Shaping a nanobody against a LytR/AlgR family regulator

A glutamine on a strand of the target offers an amide that can both give and accept hydrogen bonds, with leucines, a helix tyrosine and short polar loops nearby. The target is a LytR/AlgR family response regulator transcription factor from Runella, possibly a single domain of it. Every structure and binding outcome here comes from computation, not measurement.

Target sequence: MKVLPPPAWPLRADPSVPIHKIVYFEGASNYTILRFADGTKTVCSKTLKRFEECLPAEEFVRINKTYLIRRDYIQTHLSKSEILLQNGLRLKVARRRKV

Starting nanobody: QVQLVESGGGLVQAGGSLRLSCVVSGSTLSHYLLGWYRQAPGKQRELVAAINHEDTPTYVDSVKGRFTISKDNAKKTVYLQMNSLKPEDTADYFCNLRDVRKPGSQVWGQGTQVTVSS

Predicted structure:
């Protein structure tokens, strides 16, 4: 089973959530999916904006309305508007975002 | 230990074709992001093509329509078919694999030189 229990808030106060192992966040309406390096996930009832606000900008970057990415999980830039993650996921970067 | 050995590079006229091979030893190809990168003298190493563990290919715009990445799981080999070669494709080509489950680790081959003459 690869789905973990929902984390407590604020996220840094939850010892069951290894923040350093989170590789990206995926927004889904009023929920956010937290994706870990080992392929496991958990779901939190906070918006992606809430995570963006509480996490260090030098470690995580918002690339569009759906994704907040750990900077060192980016494999490479495919163009000014696209990145490839270390798991092979190809994501678009919104024009107003800097990555 | 996982090791990568590239082959198939050489000298070719512009418009020609080459097929690069990367043989992987010490592991299966499952759970890896597999890629071809290139580096021209004085330039940074850049991605050319990648194929993920679900067999989805990704190409940079400069090679789209000309290059094809593929793999053979039984032979533990990753291929790059390069057609319609241009002088700007001249570079050292490197095979790379990254365990999609373990960010931060990756393995590089020694590289194979491709030279495209005009």
């Amino acid at each position: 089973m690869k789905v973990l229990p929902p984390p407590a808030w604020p996220l840094r106060a939850d010892p069951s959530v290894p923040i350093h192992k989170i590789v990206y966040f995926e927004g889904a309406s009023n929920y956010t999916i937290l994706r870990f390096a080992d392929g496991t996930k958990t779901v939190c009832s906070k918006t992606l904006k809430r995570f963006e606000e509480c996490l260090p900008a030098e470690e995580f970057v918002r690339i569009n309305k759906t994704y907040l990415i750990r900077r060192d999980y980016i494999q490479t830039h495919l163009s000014k508007s696209e990145i490839l993650l270390q798991n092979g996921l190809r994501l678009k970067v919104a024009r107003r975002r800097k990555v | 230990q996982v090791q990568l050995v590239e082959s198939g590079g050489g000298l070719v006229q512009a418009g020609g074709s080459l097929r690069l091979s990367c043989v992987v030893s010490g592991s299966t190809l499952s759970h890896y992001l597999l890629g071809w990168y290139r580096q021209a003298p004085g330039k940074q190493r850049e991605l050319v093509a990648a194929i993920n563990h679900e067999d989805t290919p990704t190409y940079v715009d400069s090679v789209k329509g000309r290059f094809t990445i593929s793999k053979d799981n039984a032979k533990k080999t990753v291929y790059l078919q390069m057609n319609s070669l241009k002088p700007e494709d001249t570079a050292d080509y490197f095979c790379n694999l990254r365990d999609v489950r373990k960010p931060g680790s990756q393995v590089w081959g020694q590289g194979t030189q491709v030279t495209v003459s005009s």

Numbering runs sequentially along each chain, without an antibody scheme. Every swap is in the binder, and each step is compared with the working design, the best so far. At the outset, the binder's framework holds the target's Gln75 through Tyr37 and its Thr76 through Leu47, while the loops CDR1, CDR2 and CDR3 cover the surrounding surface.

What does G104N do in CDR3, where the backbone of Gly104 hydrogen-bonds to the target's Gln86? The variant is a poorer predicted binder, with no reliable placement on the target. In this setting, the loop may depend on glycine's flexibility or small size.

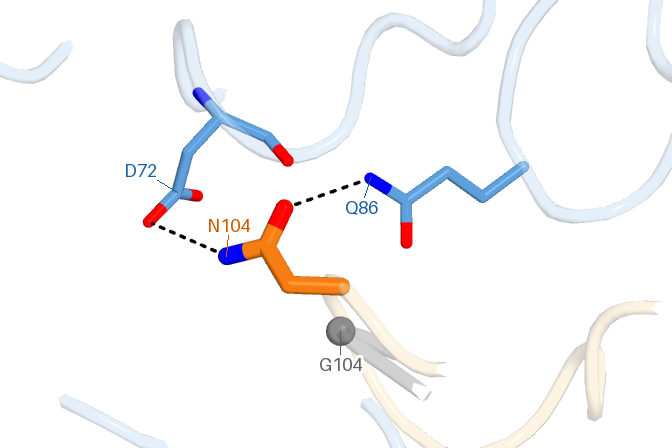
G104N beside the target's Asp72 and Gln86, with the old side chain gray, the new one orange and target residues blue. These views use one predicted model apiece and draw its polar contacts as dashes; the text goes by what most predictions agree on, which may be fewer bonds.

How does the smaller G104S fare at that same backbone bond to Gln86? It is also expected to hurt, and the complex is again uncertain. The starting design seems to have trouble accommodating even a short side chain here.

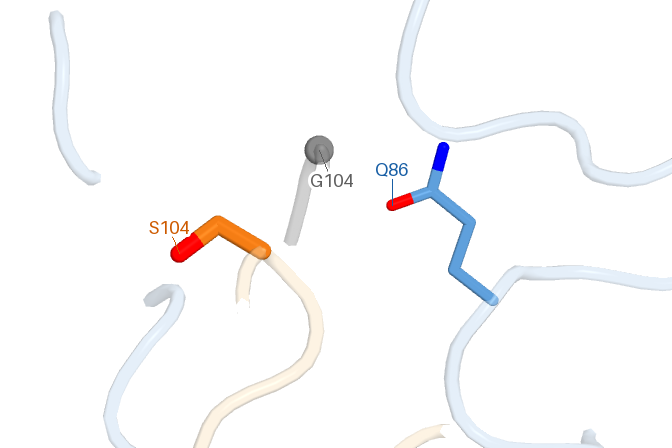
G104S with the target's Gln86.

What about T58G, Y59E and R101Y together? In CDR2, Thr58 rests against the target's Leu78 and Arg90, and Tyr59 makes no lasting contact; in CDR3, Arg101 grazes the target's Ala37 and Asp38. The combination gives a poorer predicted binder with no dependable pose. Losing the threonine's packing could matter, but the swaps cannot be separated.

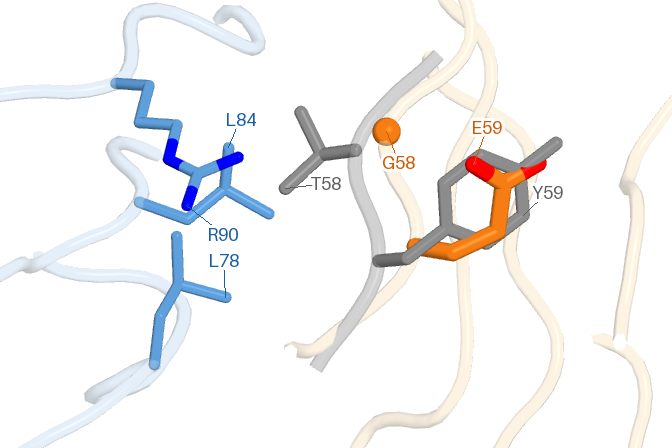
T58G and Y59E, overlaid on the earlier design's pose, with the target's Leu78, Leu84 and Arg90.

What comes of Q106K, at a CDR3 glutamine that only brushes the target's Gln75? This swap is expected to hurt. No convincing complex emerges, and so faint an original contact does little to explain why.

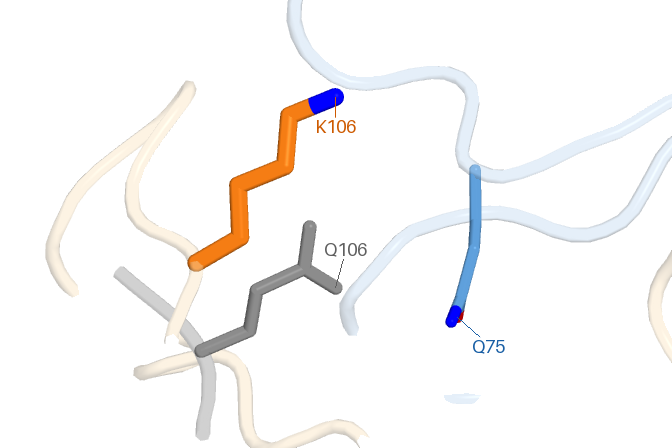
Q106K with the target's Gln75.

And N96Y, at another CDR3 residue on the fringe of Gln75? The result is a poorer predicted binder whose position is unresolved. A large ring might crowd the binder residues already holding that glutamine.

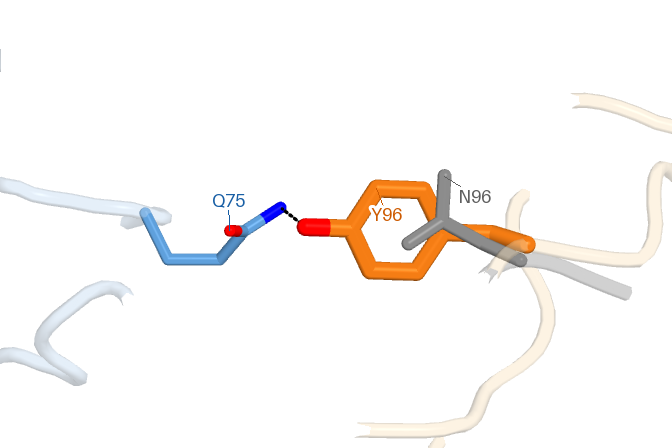
N96Y with the target's Gln75.

How do L33I, R98Y and V100T work as a set? Leu33 in CDR1 lies against the target's Gln75, Gln86 and Gly88. In CDR3, Arg98 hydrogen-bonds to Gln75 and leans on Gln86, while Val100 meets the target's Asn87. The set is expected to hurt, and yields no trustworthy pose. Tyrosine probably cannot reproduce the arginine's bond, though any of the swaps could be responsible.

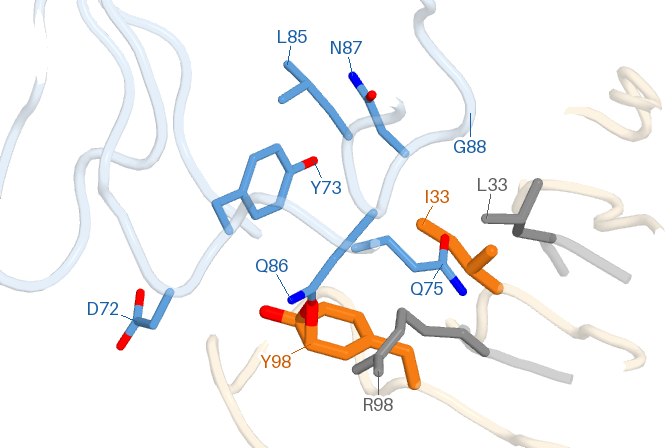
L33I and R98Y among target residues including Tyr73, Gln75, Gln86, Asn87 and Gly88.

What happens with L33G, which removes the side chain lying against Gln75, Gln86 and Gly88? The variant is a far better predicted binder and becomes the working design. Gly33 itself makes no persistent contact, but the binder's Asn52 now hydrogen-bonds to the backbone of the target's Asn87, and the backbones of its Asp99 and Lys102 bond to Gln86. The binder's Pro103 leaves Ala37. The leucine was probably propping the surfaces apart, so a residue in contact can still be an obstacle.

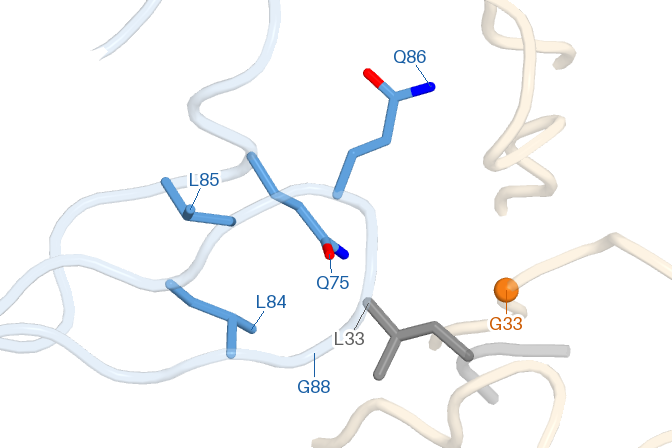
L33G with the target's Gln75, Leu84, Leu85, Gln86 and Gly88.

Where do A50F, T58S and P103M lead? In CDR2, Ala50 just reaches the target's Gln75 and Leu84, and Thr58 now sits against Leu78 and Leu84. In CDR3, Pro103 contacts the target's Arg70, Asp72 and Tyr73. Together the swaps are expected to help, and all are carried forward. Phe50 covers Gln75, Leu84 and Gly88; Ser58 keeps the leucine contacts and hydrogen-bonds to Arg90; Met103 lies along Arg70 and Tyr73.

Elsewhere, the backbone of the binder's Pro57 bonds to Arg90, its Val60 meets Leu78, and its Asp61 pairs with Leu78 backbone to backbone. The binder's Lys64 no longer sits near the like-charged Arg90, though the Asn52 bond and Arg98's packing against Gln86 are lost. Better filling of the hydrophobic patch is a plausible reason, but no single swap can claim the gain.

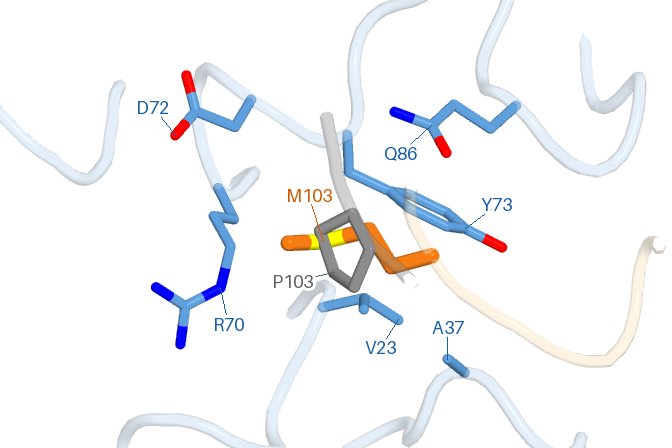
P103M with target residues including Arg70, Asp72 and Tyr73.

What follows from F50Y, R98N and M103E? Phe50 covers Gln75, Leu84 and Gly88, Arg98 bonds to Gln75, and Met103 touches Arg70 and Tyr73. This is a much poorer predicted binder, lacking a credible pose. A hydroxyl in a tight space, a shortened hydrogen-bond donor and a charge replacing greasy packing could each contribute.

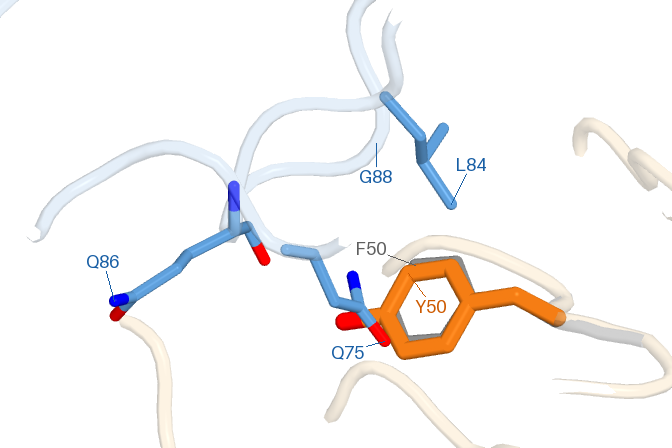
F50Y, overlaid on the earlier design's pose, with the target's Gln75, Leu84, Gln86 and Gly88.

How does G104N behave in the present working design, where Gly104 still bonds to Gln86 through its backbone? This time it gives a better predicted binder and is kept. Asn104 retains the backbone bond and adds side-chain hydrogen bonds to the target's Asp72 and Gln86, while the binder's Val100 regains Asn87. The intervening swaps presumably reseated CDR3 so that the amide finds partners. A swap's value can depend on the design around it.

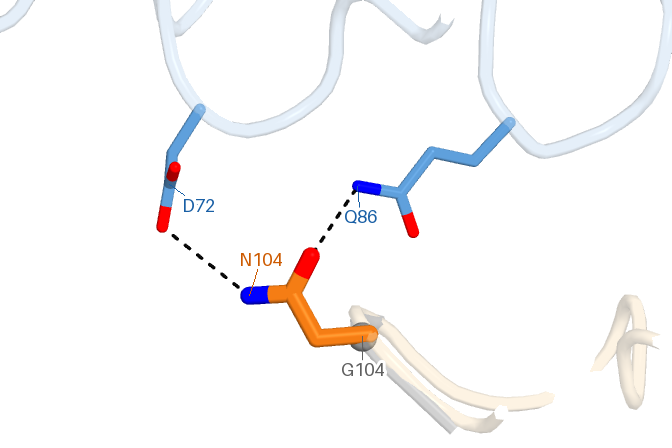
G104N with the target's Asp72 and Gln86.

What is the effect of G33H, at a glycine with no regular target contact? It is expected to hurt badly, and the nanobody finds no well-defined position. As with leucine, bulk here probably keeps the target's loop from Gln86 to Gly88 at a distance.

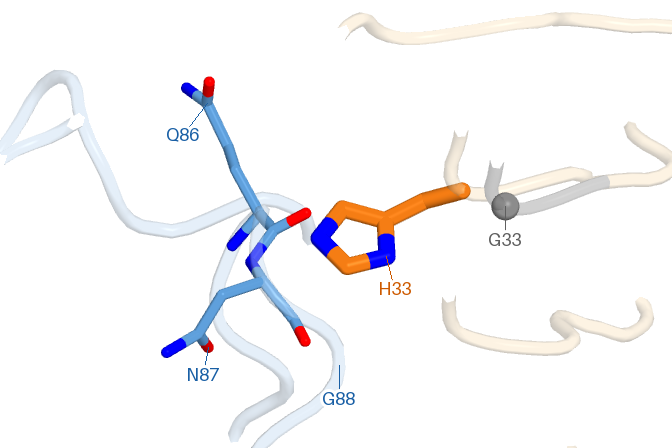
G33H with the target's Gln86, Asn87 and Gly88.

Does N52T matter, given that Asn52 in CDR2 now only skims Asn87 and Gly88? Predicted binding is about the same, and the working design stands. Thr52 settles against Gly88, apparently too modest a contact to count.

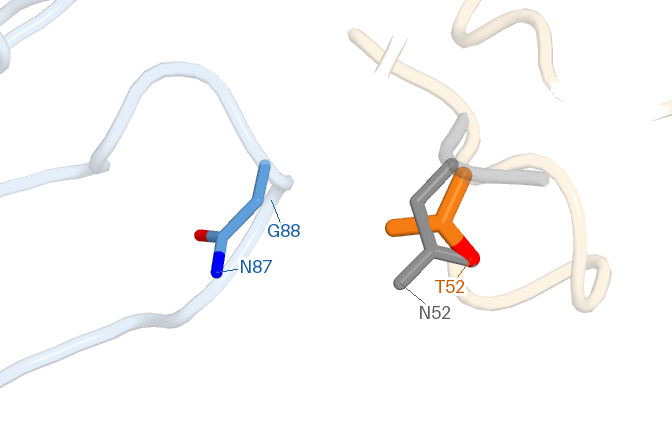
N52T with the target's Asn87 and Gly88.

What does R98W make of the position where arginine both lies against Gln75 and hydrogen-bonds to it? The variant is a far poorer predicted binder, with no secure placement. A rigid indole likely cannot match the reach and bonding geometry of arginine.

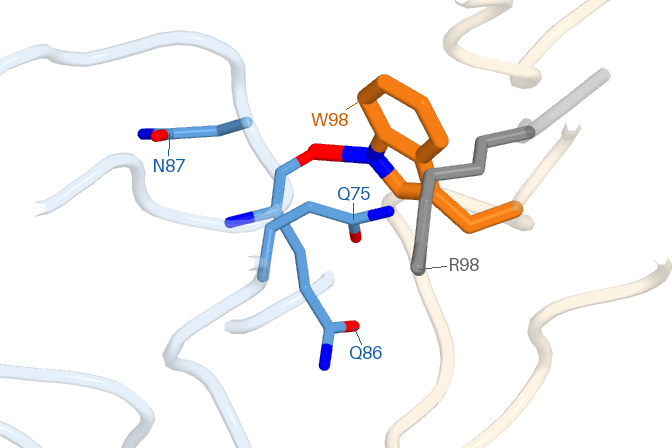
R98W with the target's Gln75, Gln86 and Asn87.

How about H31N, D55G and R101K? His31 in CDR1 and Asp55 in CDR2 make no lasting target contact, and Arg101 grazes Ala37 and Asp38. The expected effect is negligible, so none is kept. Asn31 and Gly55 stay clear of the target, Lys101 rests on Asp38, and Arg98 gains a bond to Gln86. Lysine preserves the positive charge near the aspartate, which may be why little changes.

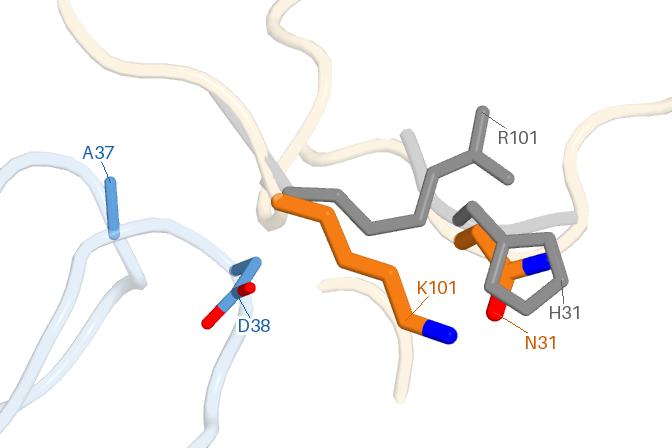
R101K and H31N, with the target's Ala37 and Asp38.

What does Y59I change, at a CDR2 tyrosine now in glancing contact with Leu78? Predicted binding hardly moves, and the swap is set aside. Ile59 is just as marginal. The binder's Leu47 picks up Gln75 while Ser58 loses its bond to Arg90, shifts that may offset each other.

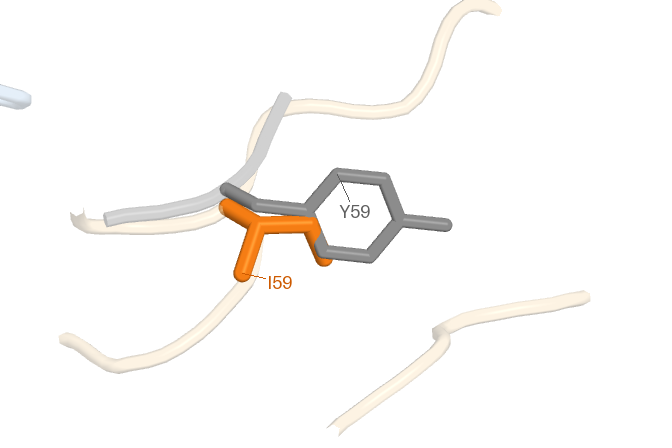
Y59I, with no target residue near enough to be drawn.

And R101I, replacing the arginine at the edge of Ala37 and Asp38? It is expected to hurt greatly. Ile101 contacts Asp38, and Arg98 turns to Gln86, giving up its bond to Gln75. Unlike lysine, isoleucine offers the aspartate no countercharge, and its branched shape may disturb the loop.

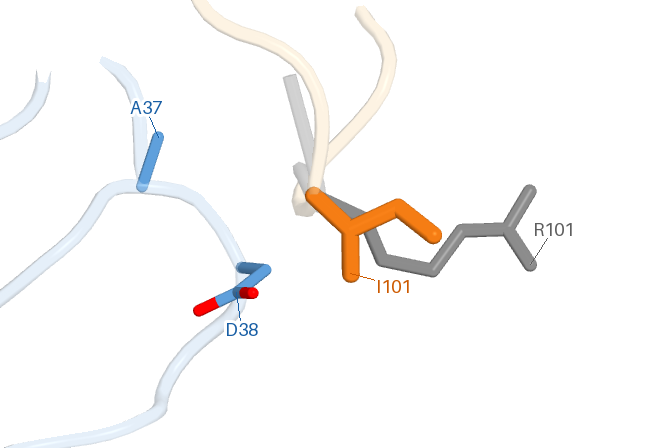
R101I with the target's Ala37 and Asp38.

What results from M103W, where methionine lies across Arg70, Asp72 and Tyr73? The outcome is a much poorer predicted binder. Trp103 keeps Arg70 and Tyr73 and reaches the target's Val23, but drops Asp72. The contacts alone do not account for so large a loss; perhaps the broad ring fits less easily than a pliable chain.

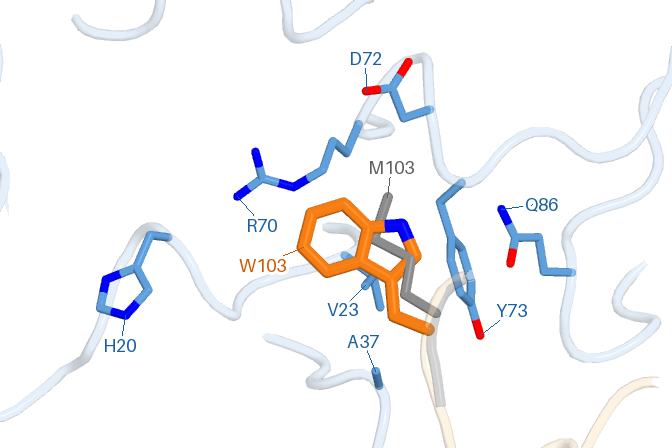
M103W with target residues including Val23, Arg70, Asp72 and Tyr73.

How does F50L perform in place of the ring covering Gln75, Leu84 and Gly88? It is expected to hurt severely, leaving the complex poorly defined. Being hydrophobic is apparently not enough: this stretch seems to suit phenylalanine's flat face.

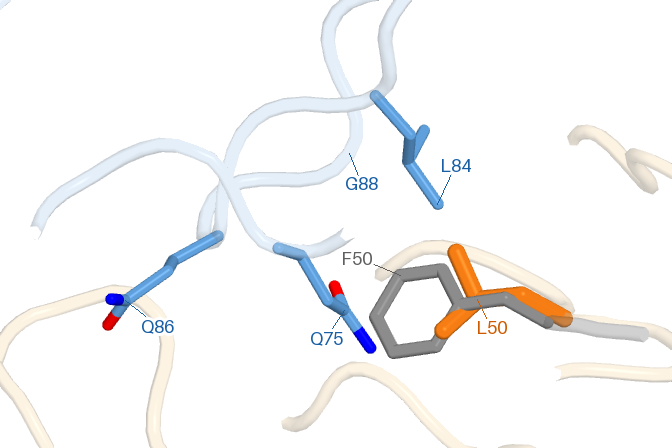
F50L with the target's Gln75, Leu84, Gln86 and Gly88.

What do N52H, R101K and N104D do together? Asn52 skims Asn87 and Gly88, Arg101 grazes Ala37 and Asp38, and Asn104 hydrogen-bonds to Asp72 and Gln86. They make a poorer predicted binder. His52 only brushes Asn87, Lys101 rests on Asp38, and Asp104 holds no stable contact. Arg98 trades Gln75 for Gln86, Met103 loses Arg70, and the backbone of the binder's Thr56 gains a bond to Arg90. Repulsion between Asp104 and the target's Asp72 is a reasonable suspect, though that swap is not tested alone.

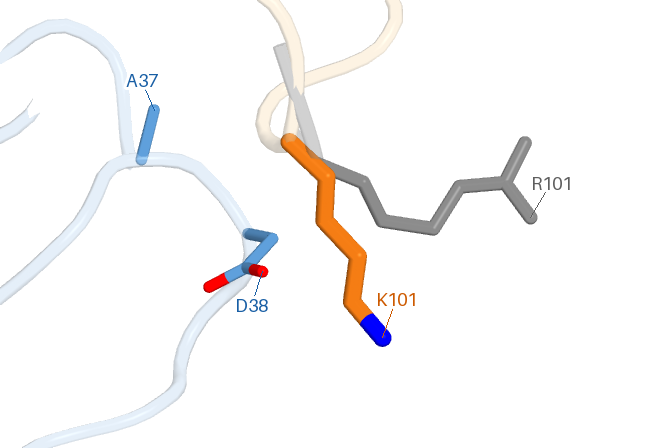
R101K with the target's Ala37 and Asp38.

The best design overall carries L33G, A50F, T58S, P103M and G104N. It is a far better predicted binder than the starting nanobody, and its modelled interface is moderately confident.

Final sequence: QVQLVESGGGLVQAGGSLRLSCVVSGSTLSHYGLGWYRQAPGKQRELVAFINHEDTPSYVDSVKGRFTISKDNAKKTVYLQMNSLKPEDTADYFCNLRDVRKMNSQVWGQGTQVTVSS

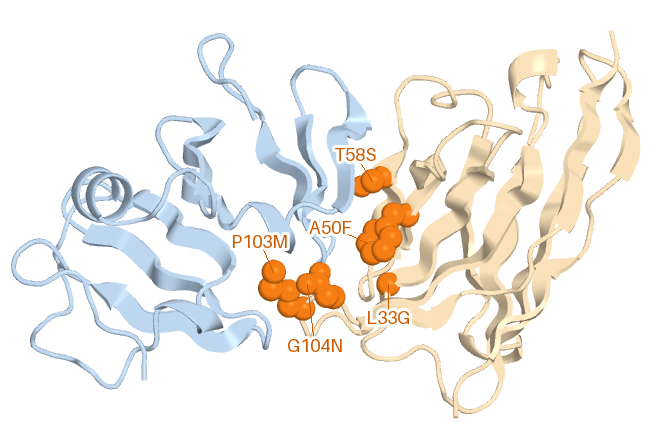
The whole final complex, with the target pale blue, the binder pale orange and side chains that differ from the start as orange spheres.

What does this target want from a binder? The predictions favor hydrogen bonds to its Gln75 from the binder's Tyr37 and long, flexible Arg98, with a phenylalanine at 50 spread over Gln75, Leu84 and Gly88. They favor glycine at 33, which seems to let the surfaces close. Along the target's strands, the preferred design has Leu47 against Thr76, Val60 against Leu78, backbone bonds from Pro57 and Asp61, and a small hydroxyl at 58 reaching Arg90. In CDR3 it has Val100 against Asn87, a positive residue at 101 near Asp38, methionine at 103 across Arg70 and Tyr73, and a neutral amide at 104 bridging Asp72 and Gln86, which pays off only with the other swaps in place.

The predictions argue against bulk at 33, leucine at 50, tryptophan at 98 or 103, isoleucine at 101 and, less certainly, a negative charge at 104. Binder positions 31, 52, 55 and 59 appear more forgiving, at least for the few swaps tried.